# Shaping a minibinder's interface with RecU

The target was the Holliday junction resolvase RecU from Mycoplasmatota, possibly a single domain of it.

Target sequence: MNYPNKKKSFQKEVNKANLGMTLESDIDATNRYYLDSGIAVIHKKPTPIQVVNVSYPARNKAKITEAYYKTPSTTDYNGVFKGKYIDFDAKETNSTTSFPLKNIHPHQISHLTSVEKQNGIAFFIIHFKPYNEYYILPIHLLMPLWENQYKEKGRKSIPYAYFKDNLHQIHFSYQPRLDYLKVIQTVFNF

Starting binder sequence: SKLRSLLIAAKPYLSKEMQKVVETFIKRLDENATEQLKINVYRFLYQHYKTNPELAEALDKALEEQ

Predicted starting complex, target first:
């Protein structure tokens, strides 16, 4: 016996559209799609830890018994796309007006600058959560803004209008969730 | 439209900052309701739906009235 479902709910609409994902999971799903489709090989780097103690309960069986999480010294993602080395980090903000530069670790700047010097494709994905907008920020465009923060009265954030007016958006879709490789082909012209 | 009505229903339960985002979304929907914009609005509403029971009830009620 079938009863018609007369009650709508917003949760049911979201479930059909698969819209309730985090930035990290959306990138992971996108990277999985690229791999399975033979488009690119891009992975999240292992979580950095500092090992303090190791035991050997059996031959060839090392067990980490104590470790600490480390501050990341590089970016979270790297790989290869069409012969190009790809290296990036993903950042987000709850601000409606700006992206704070303090959300970027200086070592990430040093790392991405070194990647660019080796002709790698180096960038950030910046997610403005209130608008659900995603932007590609190449390292060479970030650097003047980054250096400006150290000047007297230098701004310590990037205005939202800068992203809207100057950068390319990654549009969210069902598959891939965030086709950022399509956008970086345009941005980096290859 | 459906998304416009849902945004209006959600607005009273949001912070003043998020109410400005709602107003921005409504203006953009009125100008050009692309599929990408509709997706962004659905994601916005869901983010608050998950964490705000009064907003969630209002969205469900507004959807039933359509």
């Amino acid at each position: 016996m079938n009863y018609p479902n007369k009650k709508k709910s917003f949760q049911k609409e979201v479930n059909k559209a698969n819209l309730g994902m985090t930035l990290e999971s959306d990138i992971d799903a996108t990277n999985r799609y690229y791999l399975d489709s033979g488009i690119a090989v891009i992975h999240k780097k292992p979580t950095p830890i500092q090992v303090v103690n190791v035991s050997y309960p059996a031959r060839n069986k090392a067990k980490i018994t104590e470790a600490y999480y480390k501050t990341p010294s590089t970016t979270d993602y790297n790989g290869v796309f069409k012969g190009k080395y790809i290296d990036f980090d993903a950042k987000e903000t709850n601000s409606t007006t700006s992206f704070p530069l303090k959300n970027i670790h200086p070592h990430q700047i040093s790392h991405l600058t070194s990647v660019e010097k080796q002709n790698g494709i180096a960038f950030f994905i910046i997610h403005f959560k209130p608008y659900n907008e995603y932007y590609i920020l190449p390292i060479h465009l970030l650097m003047p803004l980054w250096e400006n923060q150290y000047k007297e009265k230098g701004r310590k954030s990037i205005p939202y209008a800068y992203f809207k007016d100057n950068l390319h958006q990654i549009h969210f879709s069902y598959q891939p969730r965030l086709d950022y490789l399509k956008v970086i082909q345009t941005v980096f012209n290859f | 439209s459906k998304l416009r009505s849902l945004l209006i229903a959600a607005k009273p339960y949001l912070s003043k900052e998020m109410q400005k985002v709602v107003e921005t979304f409504i203006k953009r929907l009125d100008e050009n309701a692309t599929e990408q914009l509709k997706i962004n609005v659905y994601r916005f509403l869901y983010q608050h739906y998950k964490t705000n029971p009064e907003l969630a009830e209002a969205l469900d009620k507004a959807l039933e009235e359509q």

All structures and effects described here are computed predictions, untested by experiment.

## Binder helix 3 and its neighbours

The first design changed the binder's R to M at position 43, in helix 3, and L to M at position 59, in helix 4. The predicted effect was neutral, so the starting sequence remained the current lead. Neither binder could be placed reliably on the target, leaving no contacts to compare.

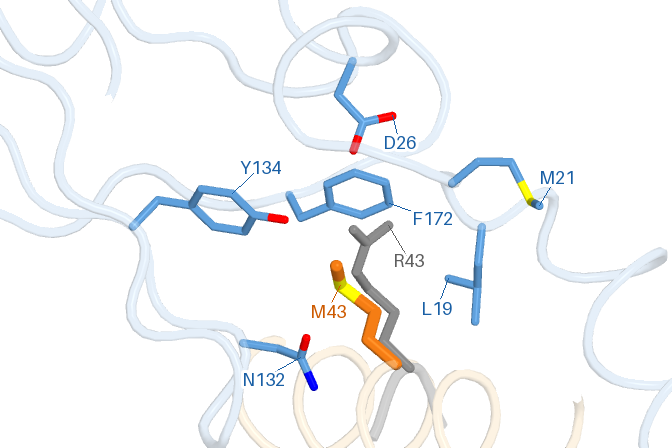
R to M at position 43 near target L19, D26 and F172, with the old side chain gray, the new one orange and target residues blue. The close-ups each come from a single predicted structure, whose polar contacts are dashed; the description keeps to bonds found in a majority of the models.

The next design combined L to S at position 6, in helix 1, with R to M at position 43 and L to P at position 45. It was predicted to destabilize the complex. Its placement was also uncertain, but proline may have disrupted helix 3, and serine removed hydrophobic bulk.

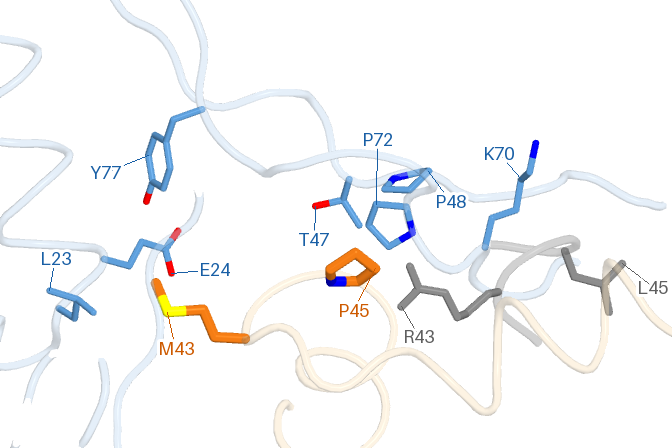
R to M at position 43 and L to P at position 45 near target L23, E24 and P48, with the old binder laid onto the new pose.

Within helix 3, F to V at position 44, Y to A at position 46 and Y to T at position 49 together had a negative predicted effect. No dependable contacts explained it, although shrinking three aromatic side chains plausibly cost packing surface.

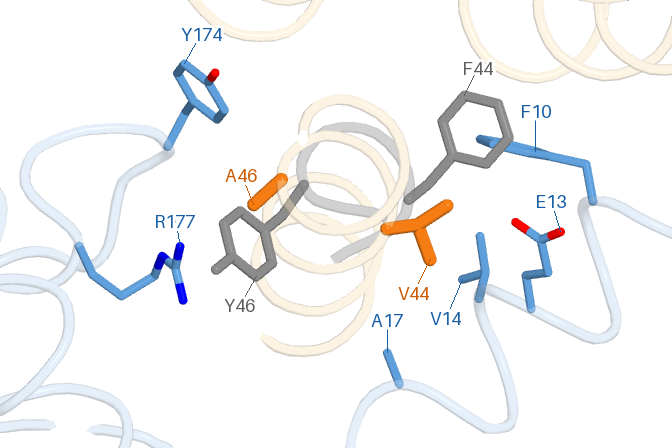
Y to A at position 46 and F to V at position 44 near target F10, V14 and Y174, with the old binder laid onto the new pose.

R to P at position 43 came with two helix 4 changes, D to I at position 60 and E to D at position 64. The predicted effect was negative. The binding mode remained unclear, though proline, which cannot donate a backbone hydrogen bond, may again have strained helix 3.

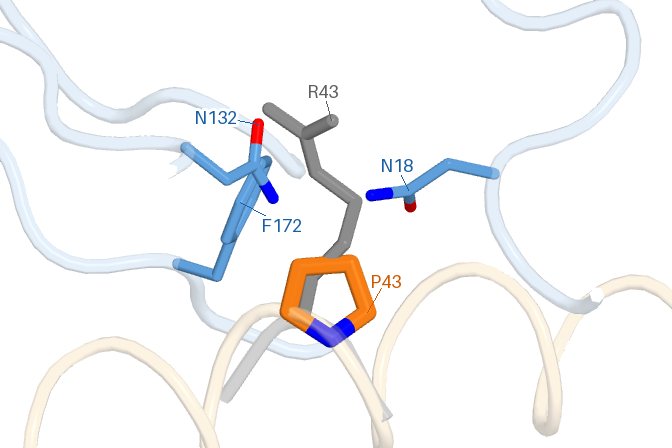
R to P at position 43 near target N18, N132 and F172, with the old binder laid onto the new pose.

Early in helix 3, Q to D at position 36 and I to F at position 39 were predicted to stabilize the complex, and this design became the current lead. The binder now had a well-defined position. Its D36 rested against target S173, while its F39 packed among target L19, F172, S173, Y174 and R177. A phenyl ring probably suited this largely hydrophobic, aromatic patch, but neither change was tested alone.

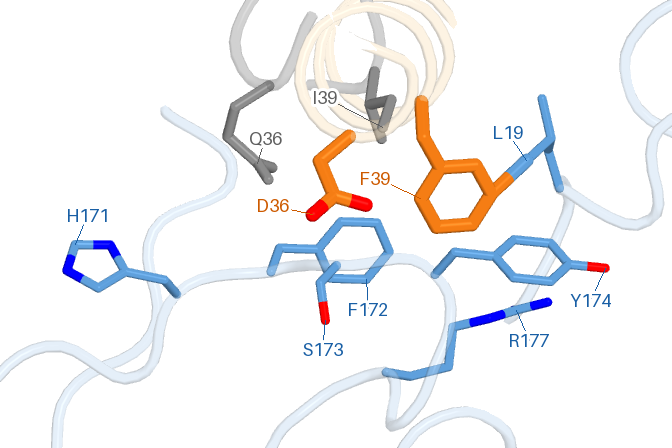
I to F at position 39 and Q to D at position 36 near target L19, F172, S173 and Y174.

## Along the face of helix 3

F to I at position 39, R to M at position 43 and Q to H at position 47 had a strongly negative predicted effect. In the current lead, binder R43 formed a salt bridge with target D26 and hydrogen bonds to the backbone of target L19 and M21, while binder Q47 lay against target K129. The new design had no reliable placement. Methionine could not supply arginine's polar bonds, a likely cost even though it removed a positive charge near target R177.

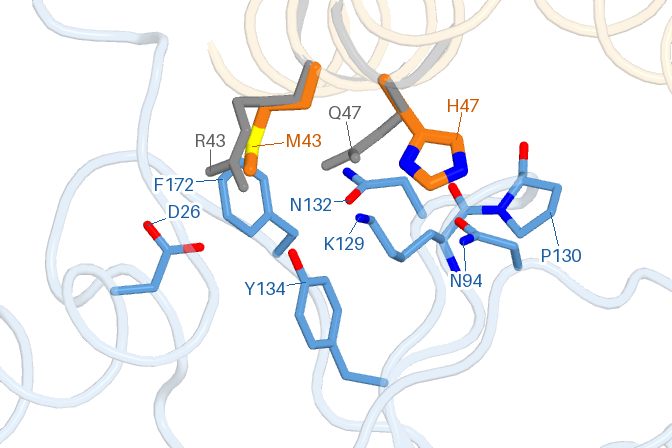
R to M at position 43 and Q to H at position 47 near target D26, K129 and F172, with the variant laid onto the earlier pose.

Another design carried D to Y at position 36, Y to M at position 42 and R to V at position 43. It was predicted to destabilize the complex greatly. Binder Y42 had packed against target F10 and L19 and hydrogen-bonded to target E13. Losing its ring and hydroxyl along with the arginine's salt bridge may explain why no clear binding mode remained.

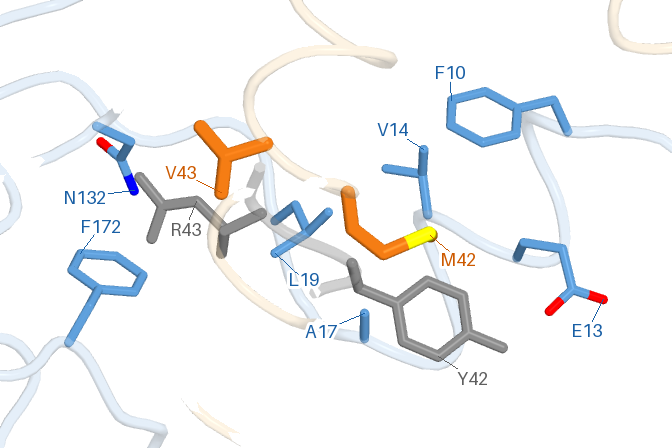
R to V at position 43 and Y to M at position 42 near target F10, E13, L19 and F172.

For Y to N at position 42, Y to S at position 46 and E to D at position 64, the predicted effect was strongly negative. Binder Y46 had covered target F10, Q11, V14 and G20, with a hydrogen bond to Q11, whereas binder E64 had only grazed target K7 and K8. Placement became uncertain, perhaps because two small polar residues could not cover target F10 as the tyrosines had.

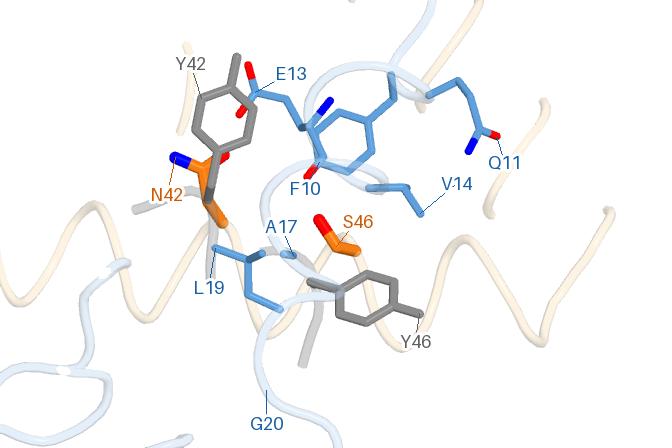
Y to S at position 46 and Y to N at position 42 near target F10, Q11, V14 and L19.

K to G at position 2, N to M at position 40 and L to E at position 45 were predicted to destabilize the complex severely. Binder K2 had formed a salt bridge with target E13, binder N40 had hydrogen-bonded to target N132, and binder L45 had touched target F10. The design could not be positioned with confidence. Lost polar bonds and a charge beside a hydrophobic ring were both plausible causes.

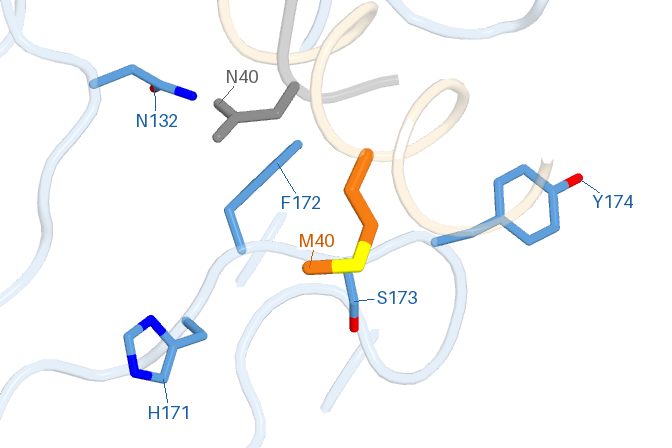
N to M at position 40 near target N132 and F172, with the variant laid onto the earlier pose.

Next came D to Q at position 36, L to V at position 37 and F to I at position 39. The predicted effect was neutral, and the current lead was kept. Binder Q36 met target H171 instead of S173, binder I39 only brushed target F172, and position 37 still made no steady contact. Binder N40 lost its hydrogen bond, but binder E17, V21 and F25 gained contacts with target T96, P130 and Y131, respectively. These may have compensated, so D36 and F39 did not appear indispensable.

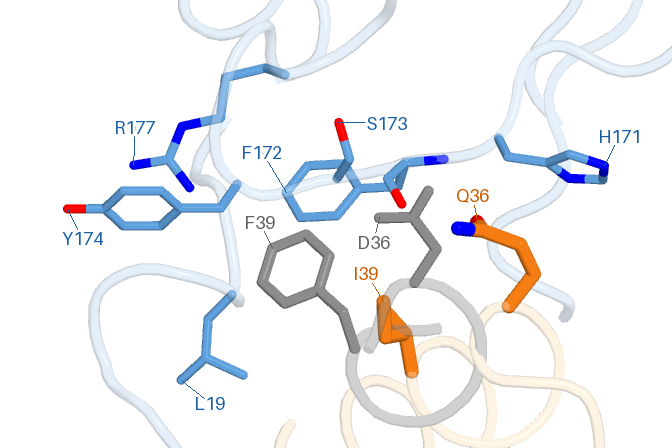
F to I at position 39 and D to Q at position 36 near target H171, F172 and S173.

## Where helices 2 and 3 meet the target

K to M at position 2, M to I at position 18 and Q to N at position 47 had a strongly positive predicted effect, and all three entered the current lead. In helix 2, binder I18 kept methionine's contacts with target P130 and Y131 and added T96. Where glutamine had simply leaned on target K129, binder N47 also hydrogen-bonded to that residue's backbone and to target N132. The shorter amide and the branched isoleucine probably fitted this surface more closely, though their contributions could not be separated. The gain came despite the loss of binder K2's salt bridge.

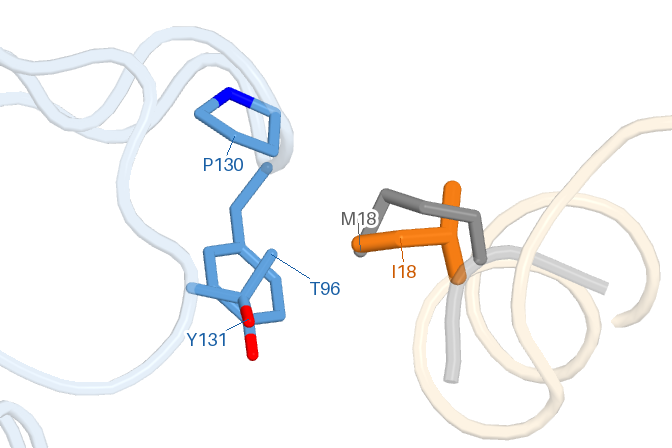
M to I at position 18 near target T96, P130 and Y131.

Pairing F to I at position 39 with Y to E at position 46 was predicted to destabilize the complex. Binder I39 retained target L19, F172 and Y174 but no longer reached S173 or R177. Binder E46 kept target F10 and V14 but lost the tyrosine's contact with target M21, and binder N40 lost its packing against target F172. Thinner packing, a charge beside hydrophobic residues, or both may have been responsible.

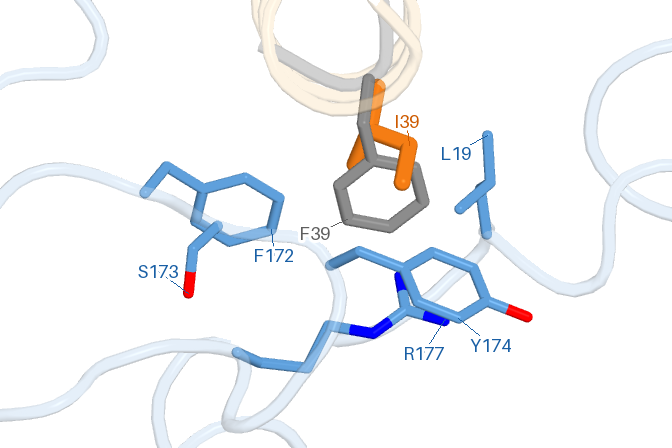
F to I at position 39 near target L19, F172, Y174 and R177.

With I to W at position 18, D to Y at position 36 and F to Q at position 44, the predicted effect was strongly negative. In the current lead, binder D36 hydrogen-bonded to the backbone of target Y174, while binder F44 only skimmed target P130, Y131 and N132. No dependable placement survived. The large rings may have crowded the sites filled by I18 and D36, or losing F44 may have weakened the binder's fold.

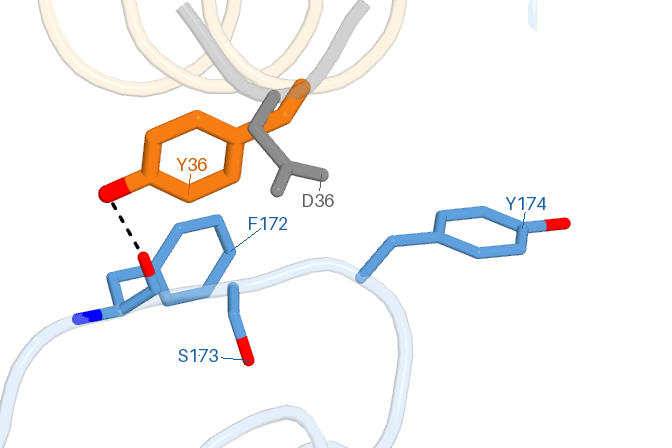
D to Y at position 36 near target F172, S173 and Y174.

A design with F to V at position 39, N to W at position 40 and N to S at position 47 was predicted to destabilize the complex sharply. Both binder asparagines had hydrogen-bonded to target N132, and the new binding mode was unresolved. Tryptophan was perhaps too bulky and serine too short to preserve those bonds, while valine offered less surface to the patch around target F172.

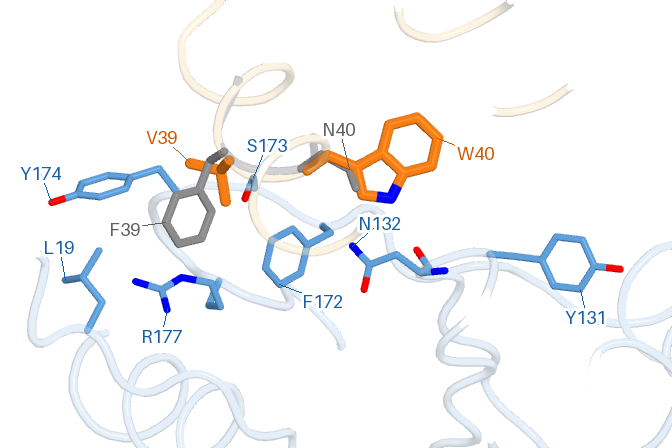
F to V at position 39 and N to W at position 40 near target N132, F172 and Y174, with the variant laid onto the earlier pose.

## The surface around target F10

S to P at position 15, K to E at position 38 and Y to N at position 46 had a positive predicted effect, making this design the current lead. Binder N46 still touched target F10 and V14, though not M21, so tyrosine was evidently not required there. Positions 15, in a loop, and 38, in helix 3, made no steady target contact before or after, but binder E17 gained packing and a hydrogen bond with target T96. Proline may have steadied the loop leading into helix 2, although the contacts did not reveal which change helped.

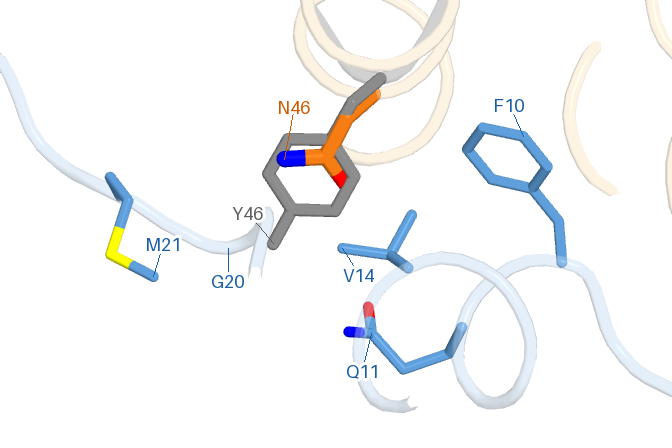
Y to N at position 46 near target F10, V14 and M21.

In helix 4, L to A at position 63 and E to W at position 64 were predicted to destabilize the complex. Binder L63 had packed against target S9, F10 and E13, whereas alanine reached only S9. Tryptophan, like the glutamate before it, merely grazed target K8. Binder Y42 also lost contact with target F10, and binder D60 with target S9, suggesting that packing in this region had loosened.

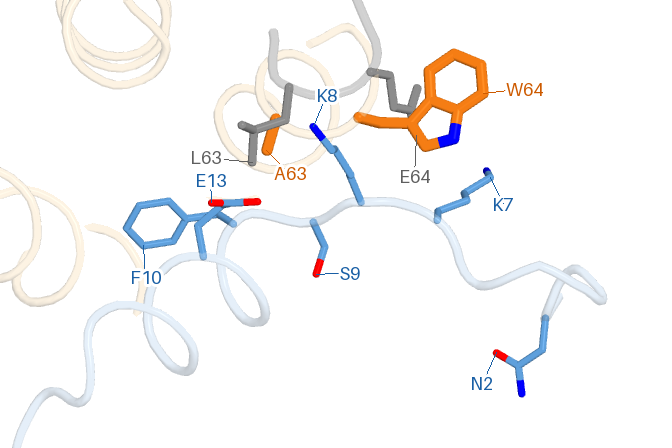
L to A at position 63 and E to W at position 64 near target K8, S9, F10 and E13.

## The whole interface

The best design overall carried M2, P15, I18, D36, E38, F39, N46 and N47 in place of the starting residues. It was predicted to form a far more stable complex than the starting binder, with a well-defined interface.

Final binder sequence: SMLRSLLIAAKPYLPKEIQKVVETFIKRLDENATEDLEFNVYRFLNNHYKTNPELAEALDKALEEQ

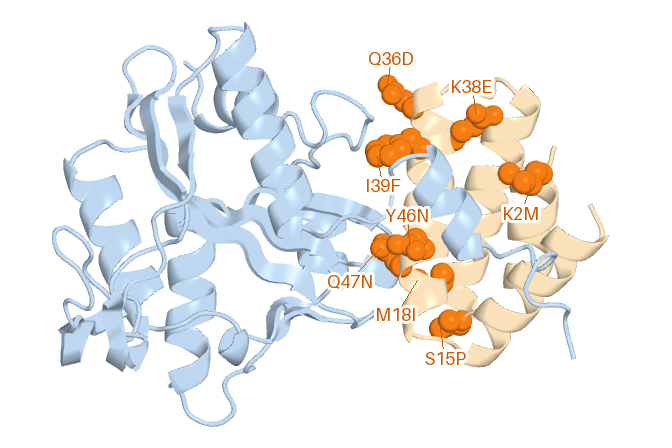
The final complex, with the target pale blue, the binder pale orange and side chains that differ from the start as orange spheres.

The predictions favored a binder whose helix 3 spanned three target patches. At the patch around target L19 and F172, they favored an aromatic F39, a short D36 bonded to the backbone of target Y174, and a positive R43 paired with target D26. The case for positions 36 and 39 was qualified by one design that did about as well with glutamine and isoleucine.

Along target K129 to N132 and nearby T96, they favored compact hydrogen-bonding amides at binder positions 40 and 47 and a medium-sized hydrophobic residue at 18, supported by hydrogen bonds from binder E17 and H48. Around target F10, they favored hydrophobic cover from binder L6, Y42, L45, Y49, L59 and L63, with room for a smaller neutral residue at 46.

The predictions disfavored designs that put proline within helix 3, placed bulky rings at 18, 36 or 40, removed R43 from an established interface, or stripped packing from target F10 or set a negative charge beside it. Because every design combined changes, each of these preferences remained an inference.